# Substitutions in a nanobody designed against EEF1A lysine methyltransferase 4

The target is EEF1A lysine methyltransferase 4.

Target sequence: MDYVPDDNSRYKDVDYWDERYTTEQSYDWLGCFSKFRHILENHVKKEDSILILGCGNSSMSGDMYTAGYRSITNIDYSSVCISAMAARHSDCPDMTWRQMDVRQLCFPSMSFDVILEKATLDAISVEEKSPWDVSPQTACFFHQALSEISRCLKPGGRFVSVTFAQPHFRKRLYARTEYNWSIKQHSYGTGFLYYVYVMTKGEKLSPEDADLEKKLLEKKLLEDTKAPANRDTTTQHEDKEDFLSNIDL

Starting nanobody, numbered sequentially rather than by an antibody scheme: QVQLVESGGGLVQAGGSLRLSCAASRYTFIGAMMAWFRRAPGKEREFVAAIDTHGIYRYYADSVKGRFTISRDHAKNTVSLQMNSLRPEDTAVYYCAIDPNGNYDFRGGDADYWGQGTRVTVSA

Structure prediction before any mutation:
């Protein structure tokens, strides 16, 4: 079953996700829990209060519950997803399921020891043609979500992000002093790598991550003050065929 | 220790083609974000092209777009740069580079690990 939509913009569409959850029982983006469990065990304790963002139809919450993680709150924007998954896990009363927008988390500050997402942020980013320059709309969505995640973490709490997104593209979104967290990265997989980022609330960015933030802010300021690139120079070439060949995700 | 080895450089007439290759020795960096840079005589090193870990996203400097094609072979842990319609202005030492830790911005001219470079000379 191919869940990649015909048009990448559909990943943000609530109706698309509702339709998909209606036609699928389970799909584990980035592999099942066992593929990255060895990384999570160092950062998630069984007694932790856990929030899972964009739970989708993944088996992860159920697998974690079976492994002994008891306090699990699951959210998704899709009411269809939440209803289906709540029914599927009706024999797991310690898990809760709520429809909620990740950009407006309806929890008090400092509510969770761990906030975990798997592929949810990837889905939001899918309509970008190039990860080199994230659109203002997508950047705003990330900022709103990450601000709420940071607010809802307890001191010493961890935001754990399991994703396709390699460090070159993803760390620039997470490495912000205002989120008040450090960043560690891990990878898993054979031949095709996936990534786990662990942000710890209350720890400072490493010197390297702070420098990355600084460089990116300086670059943005320079671009904002610079005239648009002049395309009539002799050093510039465009080819219609090459333009079309660069439409890959 | 990561080692990057470029090959395929040489002398070519304007309008001709060359194919550069970069091999990485560390398997823990298979699929690392890889880029080509170049340094022309008397100029600073500049970004040429990049390809992401999975081979899905490619990016080109405006000066080479439409003429150069970056590709990768995950099984061999290599990246290639096919350079067509070469111009004397493409004369430079070409460097392969990676940023496995996400600490650098290729478009800003910087990277974590660098190859030794391979020389490309395009005669008029």
């Amino acid at each position: 079953m191919d869940y990649v939509p015909d048009d990448n913009s559909r990943y943000k569409d609530v109706d698309y996700w509702d339709e998909r959850y209606t036609t699928e029982q389970s799909y584990d983006w980035l592999g099942c829990f066992s593929k990255f469990r060895h990384i999570l065990e160092n950062h998630v304790k069984k007694e932790d209060s856990i929030l899972i963002l964009g739970c989708g139809n993944s088996s992860m919450s159920g697998d974690m519950y079976t492994a002994g993680y008891r306090s699990i709150t699951n959210i998704d924007y899709s009411s269809v997803c939440i209803s289906a998954m709540a029914a599927r896990h009706s024999d797991c009363p310690d898990m809760t399921w709520r429809q909620m927008d990740v950009r407006q988390l309806c929890f008090p500050s400092m509510s969770f020891d761990v906030i975990l997402e798997k592929a949810t942020l990837d889905a939001i980013s899918v309509e970008e043609k190039s990860p080199w320059d994230v659109s203002p709309q997508t950047a705003c969505f990330f900022h709103q979500a990450l601000s709420e995640i940071s607010r809802c973490l307890k001191p010493g709490g961890r935001f754990v992000s399991v994703t396709f997104a390699q460090p070159h593209f993803r760390k620039r979104l997470y490495a912000r002093t205002e989120y008040n967290w450090s960043i560690k990265q891990h990878s898993y997989g054979t031949g095709f790598l996936y990534y786990v980022y662990v942000m710890t609330k209350g720890e400072k960015l490493s010197p390297e991550d702070a420098d990355l933030e600084k460089k990116l802010l300086e670059k943005k300021l320079l671009e904002d003050t610079k005239a648009p690139a002049n395309r009539d120079t002799t050093t510039q070439h465009e080819d219609k065929e090459d333009f079309l060949s660069n439409i890959d995700l | 220790q990561v080692q990057l080895v470029e090959s395929g450089g040489g002398l070519v007439q304007a309008g001709g083609s060359l194919r550069l290759s970069c091999a990485a020795s560390r398997y823990t960096f298979i699929g690392a974000m890889m880029a080509w840079f170049r340094r022309a005589p008397g100029k600073e090193r500049e970004f040429v092209a990049a390809i992401d870990t999975h081979g899905i996203y490619r990016y080109y400097a405006d000066s080479v777009k439409g003429r150069f094609t970056i590709s990768r072979d995950h099984a061999k842990n290599t990246v290639s740069l096919q350079m067509n319609s070469l111009r004397p202005e493409d004369t430079a030492v070409y460097y392969c580079a990676i940023d496995p830790n996400g600490n650098y911005d290729f478009r800003g001219g910087d990277a974590d690990y660098w190859g030794q470079g391979t020389r490309v000379t395009v005669s008029a």

All structures and effects come from comparing predicted complexes, and none is measured.

## Design 1

For M to S at position 33, in the binder's CDR1, the model expects binding to fall sharply. M33 lies against target residues W132, Q166, H168 and F169, whereas the serine variant cannot be placed reliably. In the starting arrangement, a long nonpolar side chain may be needed to reach this largely aromatic patch. M33 stays.

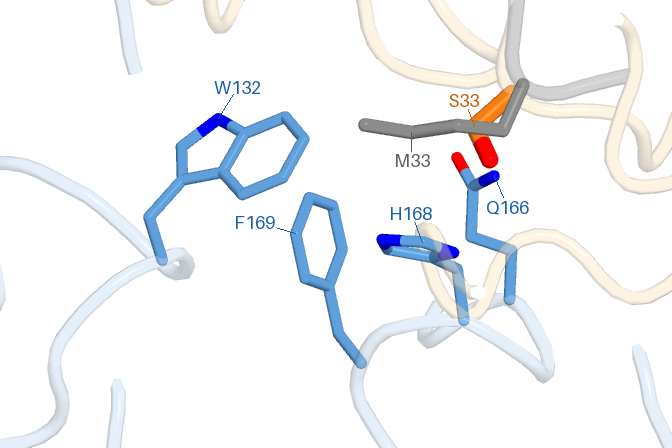
M to S at position 33, overlaid on the earlier pose, with the old side chain gray, the new one orange and target W132, Q166, H168 and F169 blue. Each close-up shows one of several predicted models, with close polar atoms joined by dashes; a bond that most other predictions lack is treated as absent in the text.

## Design 2

I to K at position 56, in CDR2, merits attention because it is predicted to impair binding. I56 rests on the target's last two residues, D248 and L249. Lysine could in principle pair with the aspartate, but no dependable complex emerges. The loss of a hydrophobic contact is a plausible cause, and the substitution is dropped.

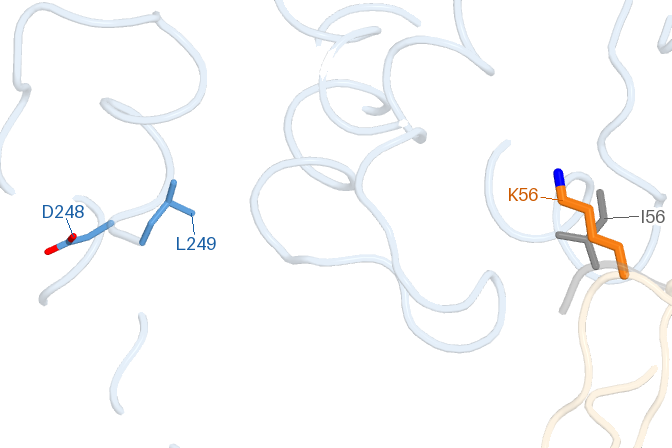
I to K at position 56, with target D248 and L249.

## Design 3

Introducing M to I at position 33, together with D to F at position 52 and Y to F at position 57 in CDR2, greatly lowers predicted affinity. Beforehand, binder M33 covers the aromatic patch, D52 grazes target Q166 and F169, and Y57 meets target P131. The variant's pose is uncertain, and the loss cannot be assigned to any one substitution. None is kept.

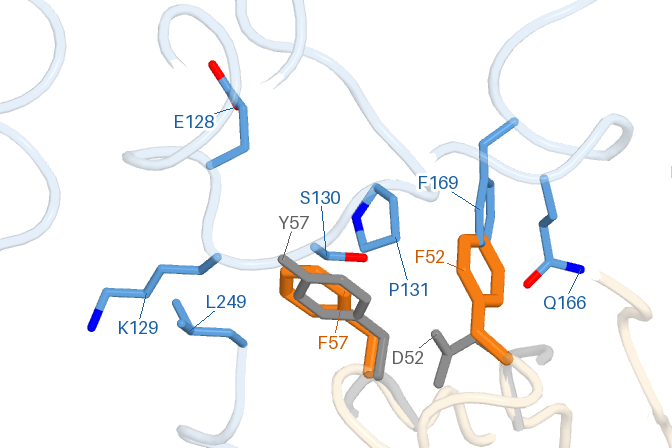
Y to F at position 57 and D to F at position 52, overlaid on the earlier pose near target P131, Q166 and F169.

## Design 4

With R to W at position 107, in CDR3, the modelled complex is likely far looser than with the best design so far. Binder R107 lies against target W132 and forms a salt bridge with D133, although it also sits near the positive K219. Tryptophan yields no trustworthy pose, which suggests that the salt bridge is worth more than relief from the nearby like charge. R107 is retained.

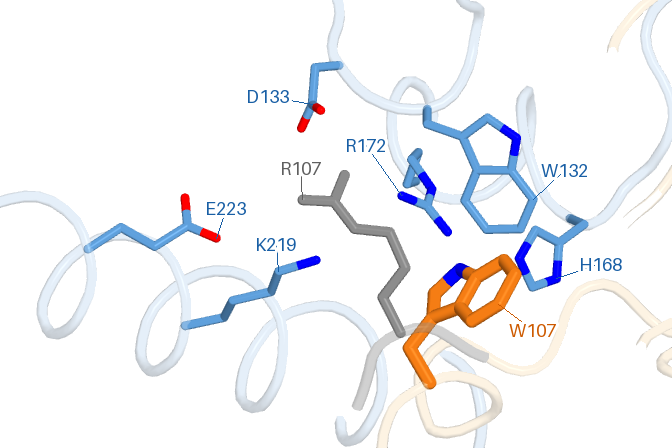
R to W at position 107, overlaid on the earlier pose near target W132, D133 and K219.

## Design 5

M to T at position 33 greatly weakens predicted binding, and the binder again lacks a well-defined placement. Like serine, threonine is short and polar, and probably cannot replace methionine's contacts with target W132, Q166, H168 and F169 in this pose. The starting sequence stands.

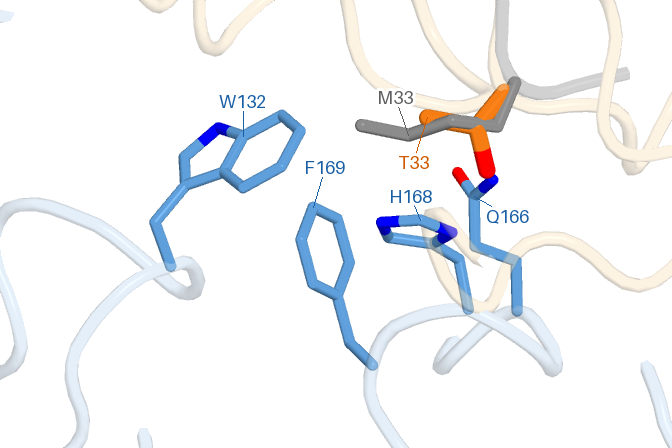
M to T at position 33, overlaid on the earlier pose near target W132, Q166, H168 and F169.

## Design 6

For N to L at position 103, in CDR3, the conclusion is that predicted binding deteriorates. Binder N103 forms a hydrogen bond with target K171, which a leucine side chain cannot do. This may explain the decline, although the new complex is too uncertain to inspect. N103 stays.

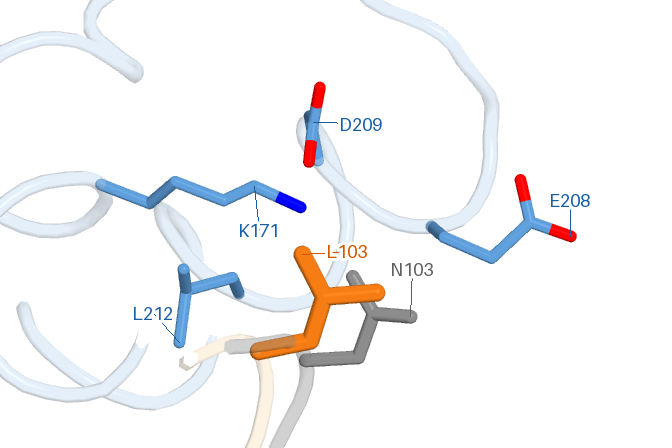
N to L at position 103, with target K171, E208, D209 and L212.

## Design 7

For R to T at position 58 in CDR2, with F to I at position 106 and G to T at position 108 in CDR3, the model expects binding to rise. Position 58 trades a salt bridge with target D248 for a backbone hydrogen bond to target W132. Position 106 moves from target H168 to W132, while position 108 has no stable contact before or after.

The binder also repositions. Its D52 now meets target F169, while its G102 forms a backbone hydrogen bond with target H168 and its D105 leans on that histidine. Hydrogen bonds from binder D99 to target H168, and from binder N101 and N103 to target K171, disappear. The gain may reflect a better overall fit and cannot be credited to one substitution. All three are carried forward.

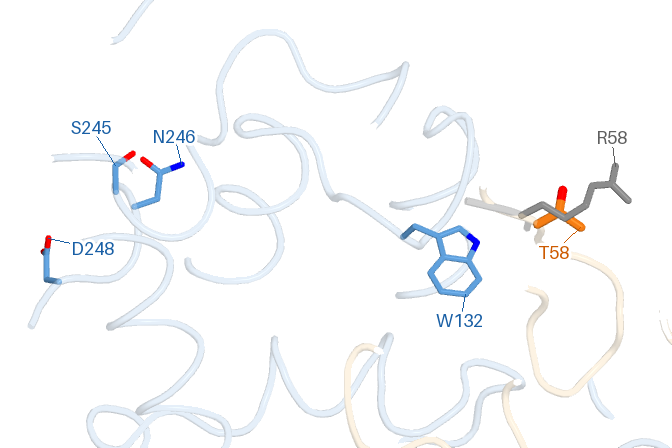
R to T at position 58, with target W132, S245, N246 and D248.

## Design 8

N to Y at position 101, in CDR3, is instructive because it hardly moves predicted binding. Asparagine only brushes target P167, and tyrosine brushes P167 and Q185, so the position appears peripheral. Binder M33 loses contact with target Q166, and binder H54 with target F164, at no evident net cost. Design 7 remains the best design so far.

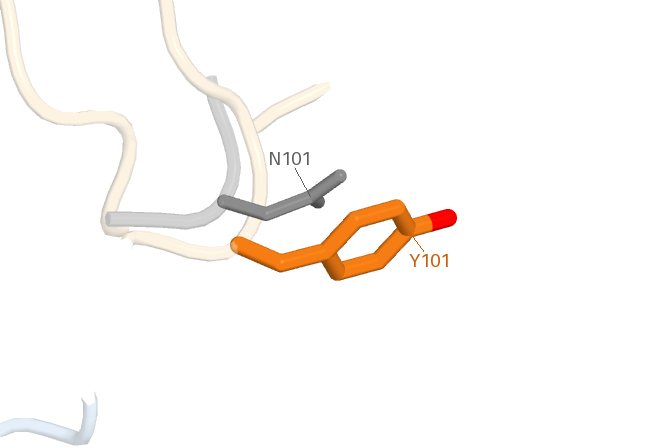
N to Y at position 101, with no target residue near enough to draw.

## Design 9

Introducing I to L at position 56 raises the binder's predicted affinity. In the current pose, both residues lie against target F192. Leucine keeps the hydrophobic character that lysine lacks, and its branching may suit the ring better than isoleucine's. The contacts do not themselves explain the gain, particularly as binder I106 loses touch with target W132. L56 is carried forward.

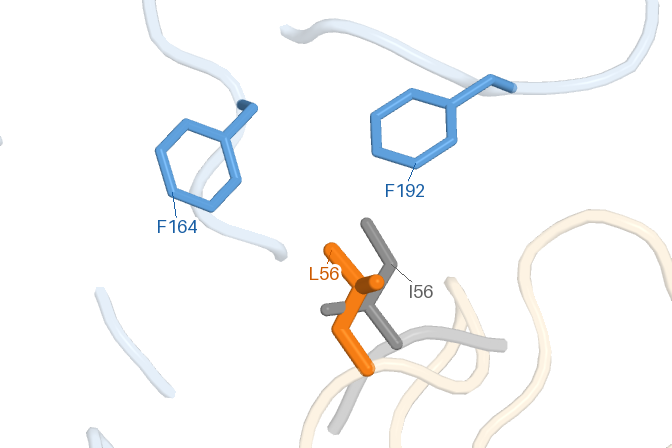
I to L at position 56, with target F164 and F192.

## Design 10

With M to S at position 33, now made in design 9, the modelled complex is likely tighter than with the best design so far. Serine gives up methionine's contacts with target W132, H168 and F169 and only skims Q166. The binder settles differently: the backbones of its Y57 and G102 gain hydrogen bonds to target W132 and Q166, respectively. Binder I106 returns to W132, although Y57 no longer packs against it.

The same substitution is strongly unfavorable in design 1. One interpretation is that methionine supports the starting pose, whereas after the intervening substitutions a small residue lets the loops seat better. S33 is carried forward.

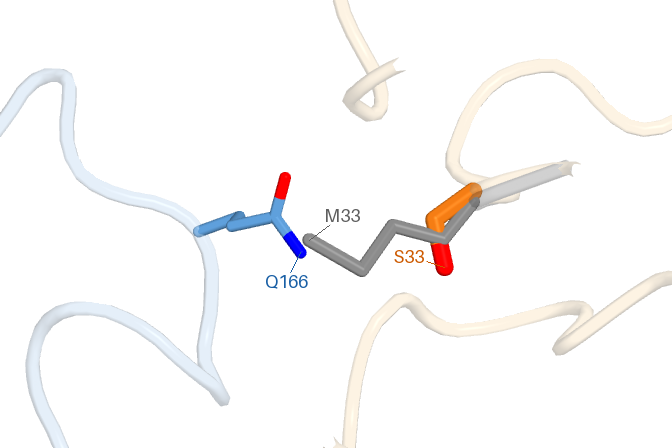
M to S at position 33 near target Q166, with the previous binder overlaid on the new pose.

## Design 11

H to N at position 54, in CDR2, greatly weakens predicted binding. Binder H54 contacts target F164 and F192 and forms a hydrogen bond with the backbone of L193. Asparagine preserves the last two interactions but loses F164. The pose also moves, breaking the bond from binder Y57 to target W132. The hydrogen bond to L193 thus seems insufficient without the ring, and H54 stays.

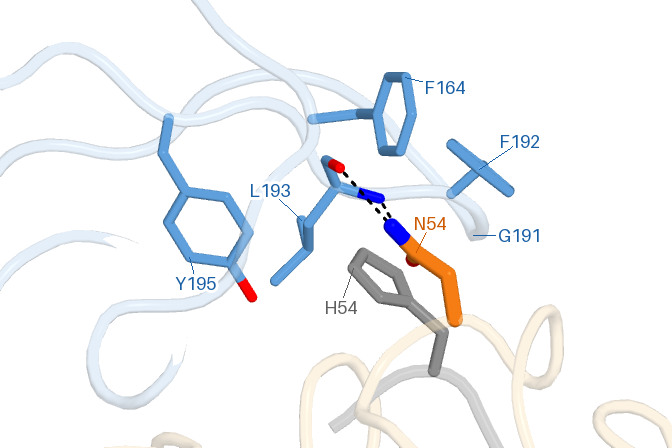
H to N at position 54, with target F164, F192 and L193.

## Design 12

For L to V at position 56, T to I at position 58 and N to Y at position 103, the conclusion is that predicted binding deteriorates severely. In the best design so far, L56 rests on target F164, T58 lightly touches target W132, and N103 forms a hydrogen bond with target Q185. Valine may be too short or tyrosine too bulky, but no reliable pose results and the effects cannot be separated. All three are discarded.

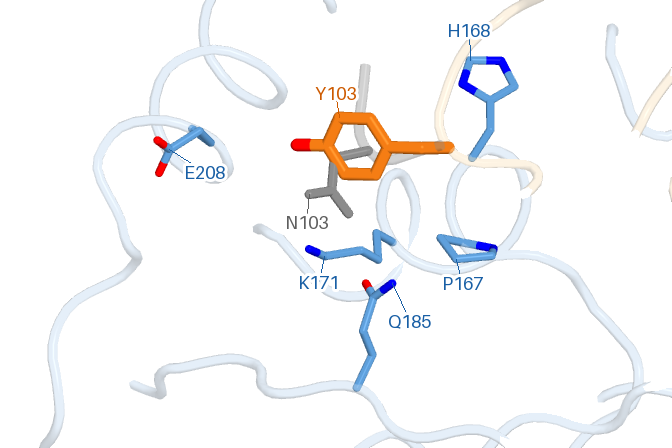
N to Y at position 103, with target P167, H168, K171 and Q185.

## Design 13

For H to R at position 54, the model expects binding to fall steeply. Arginine keeps the contacts with target F164, F192 and L193, so these do not explain the loss. As with asparagine, however, binder Y57 loses its backbone bond to target W132. Histidine's shape may help hold CDR2 where that bond can form, and it is retained.

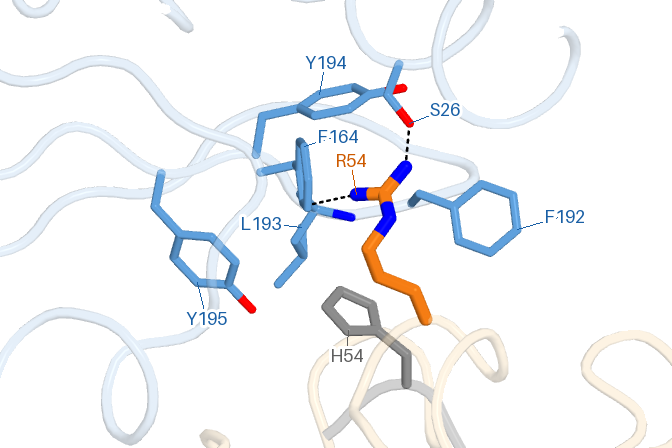
H to R at position 54, with target F164, F192 and L193.

## Design 14

H to N at position 54, with N to D at position 101 and N to S at position 103, deserves note because the combination severely impairs predicted binding. N54 contacts target F192 and L193 but not F164, D101 remains peripheral, and S103 lacks the hydrogen bond to target Q185. As the binder shifts, its Y57 and D105 lose backbone bonds to target W132 and H168, and its D110 loses a salt bridge with target K215. Design 11 suggests that position 54 alone could cause a large loss, leaving the other two roles unresolved. None is kept.

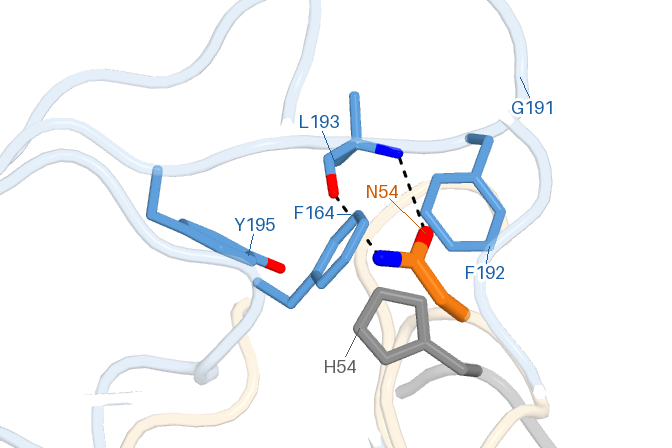
H to N at position 54, with target F164, G191, F192, L193 and Y195.

## What the predictions favor

Design 10 is the best overall, with far stronger predicted binding than the start and an interface modelled with moderate confidence. It carries S33, L56, T58, I106 and T108.

Final sequence: QVQLVESGGGLVQAGGSLRLSCAASRYTFIGASMAWFRRAPGKEREFVAAIDTHGLYTYYADSVKGRFTISRDHAKNTVSLQMNSLRPEDTAVYYCAIDPNGNYDIRTGDADYWGQGTRVTVSA

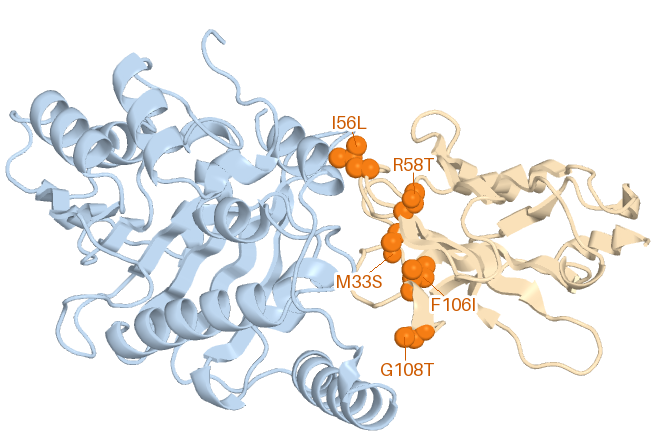
The final complex, with the target pale blue, the binder pale orange and side chains that differ from the start as orange spheres.

The predictions favor a binder that surrounds target W132 with A50, Y59, I106 and R107 and bonds to it through the backbone of Y57. At target F164 and F192, they favor histidine at position 54 and a hydrophobic leucine at position 56. Polar contacts complete the interface: binder T53, G102 and D105 engage the target's Q166 and H168 region through their backbones, and asparagine at position 103 bonds to target Q185. The binder's positive R107 and negative D110 pair with target D133 and K215.

They disfavor asparagine or arginine at position 54 and, in the starting background, lysine at 56, leucine at 103 and tryptophan at 107. Position 33 depends on context, with methionine preferred in the starting pose and serine once CDR2 and CDR3 have changed. A rejected substitution can therefore be worth revisiting after the pose moves.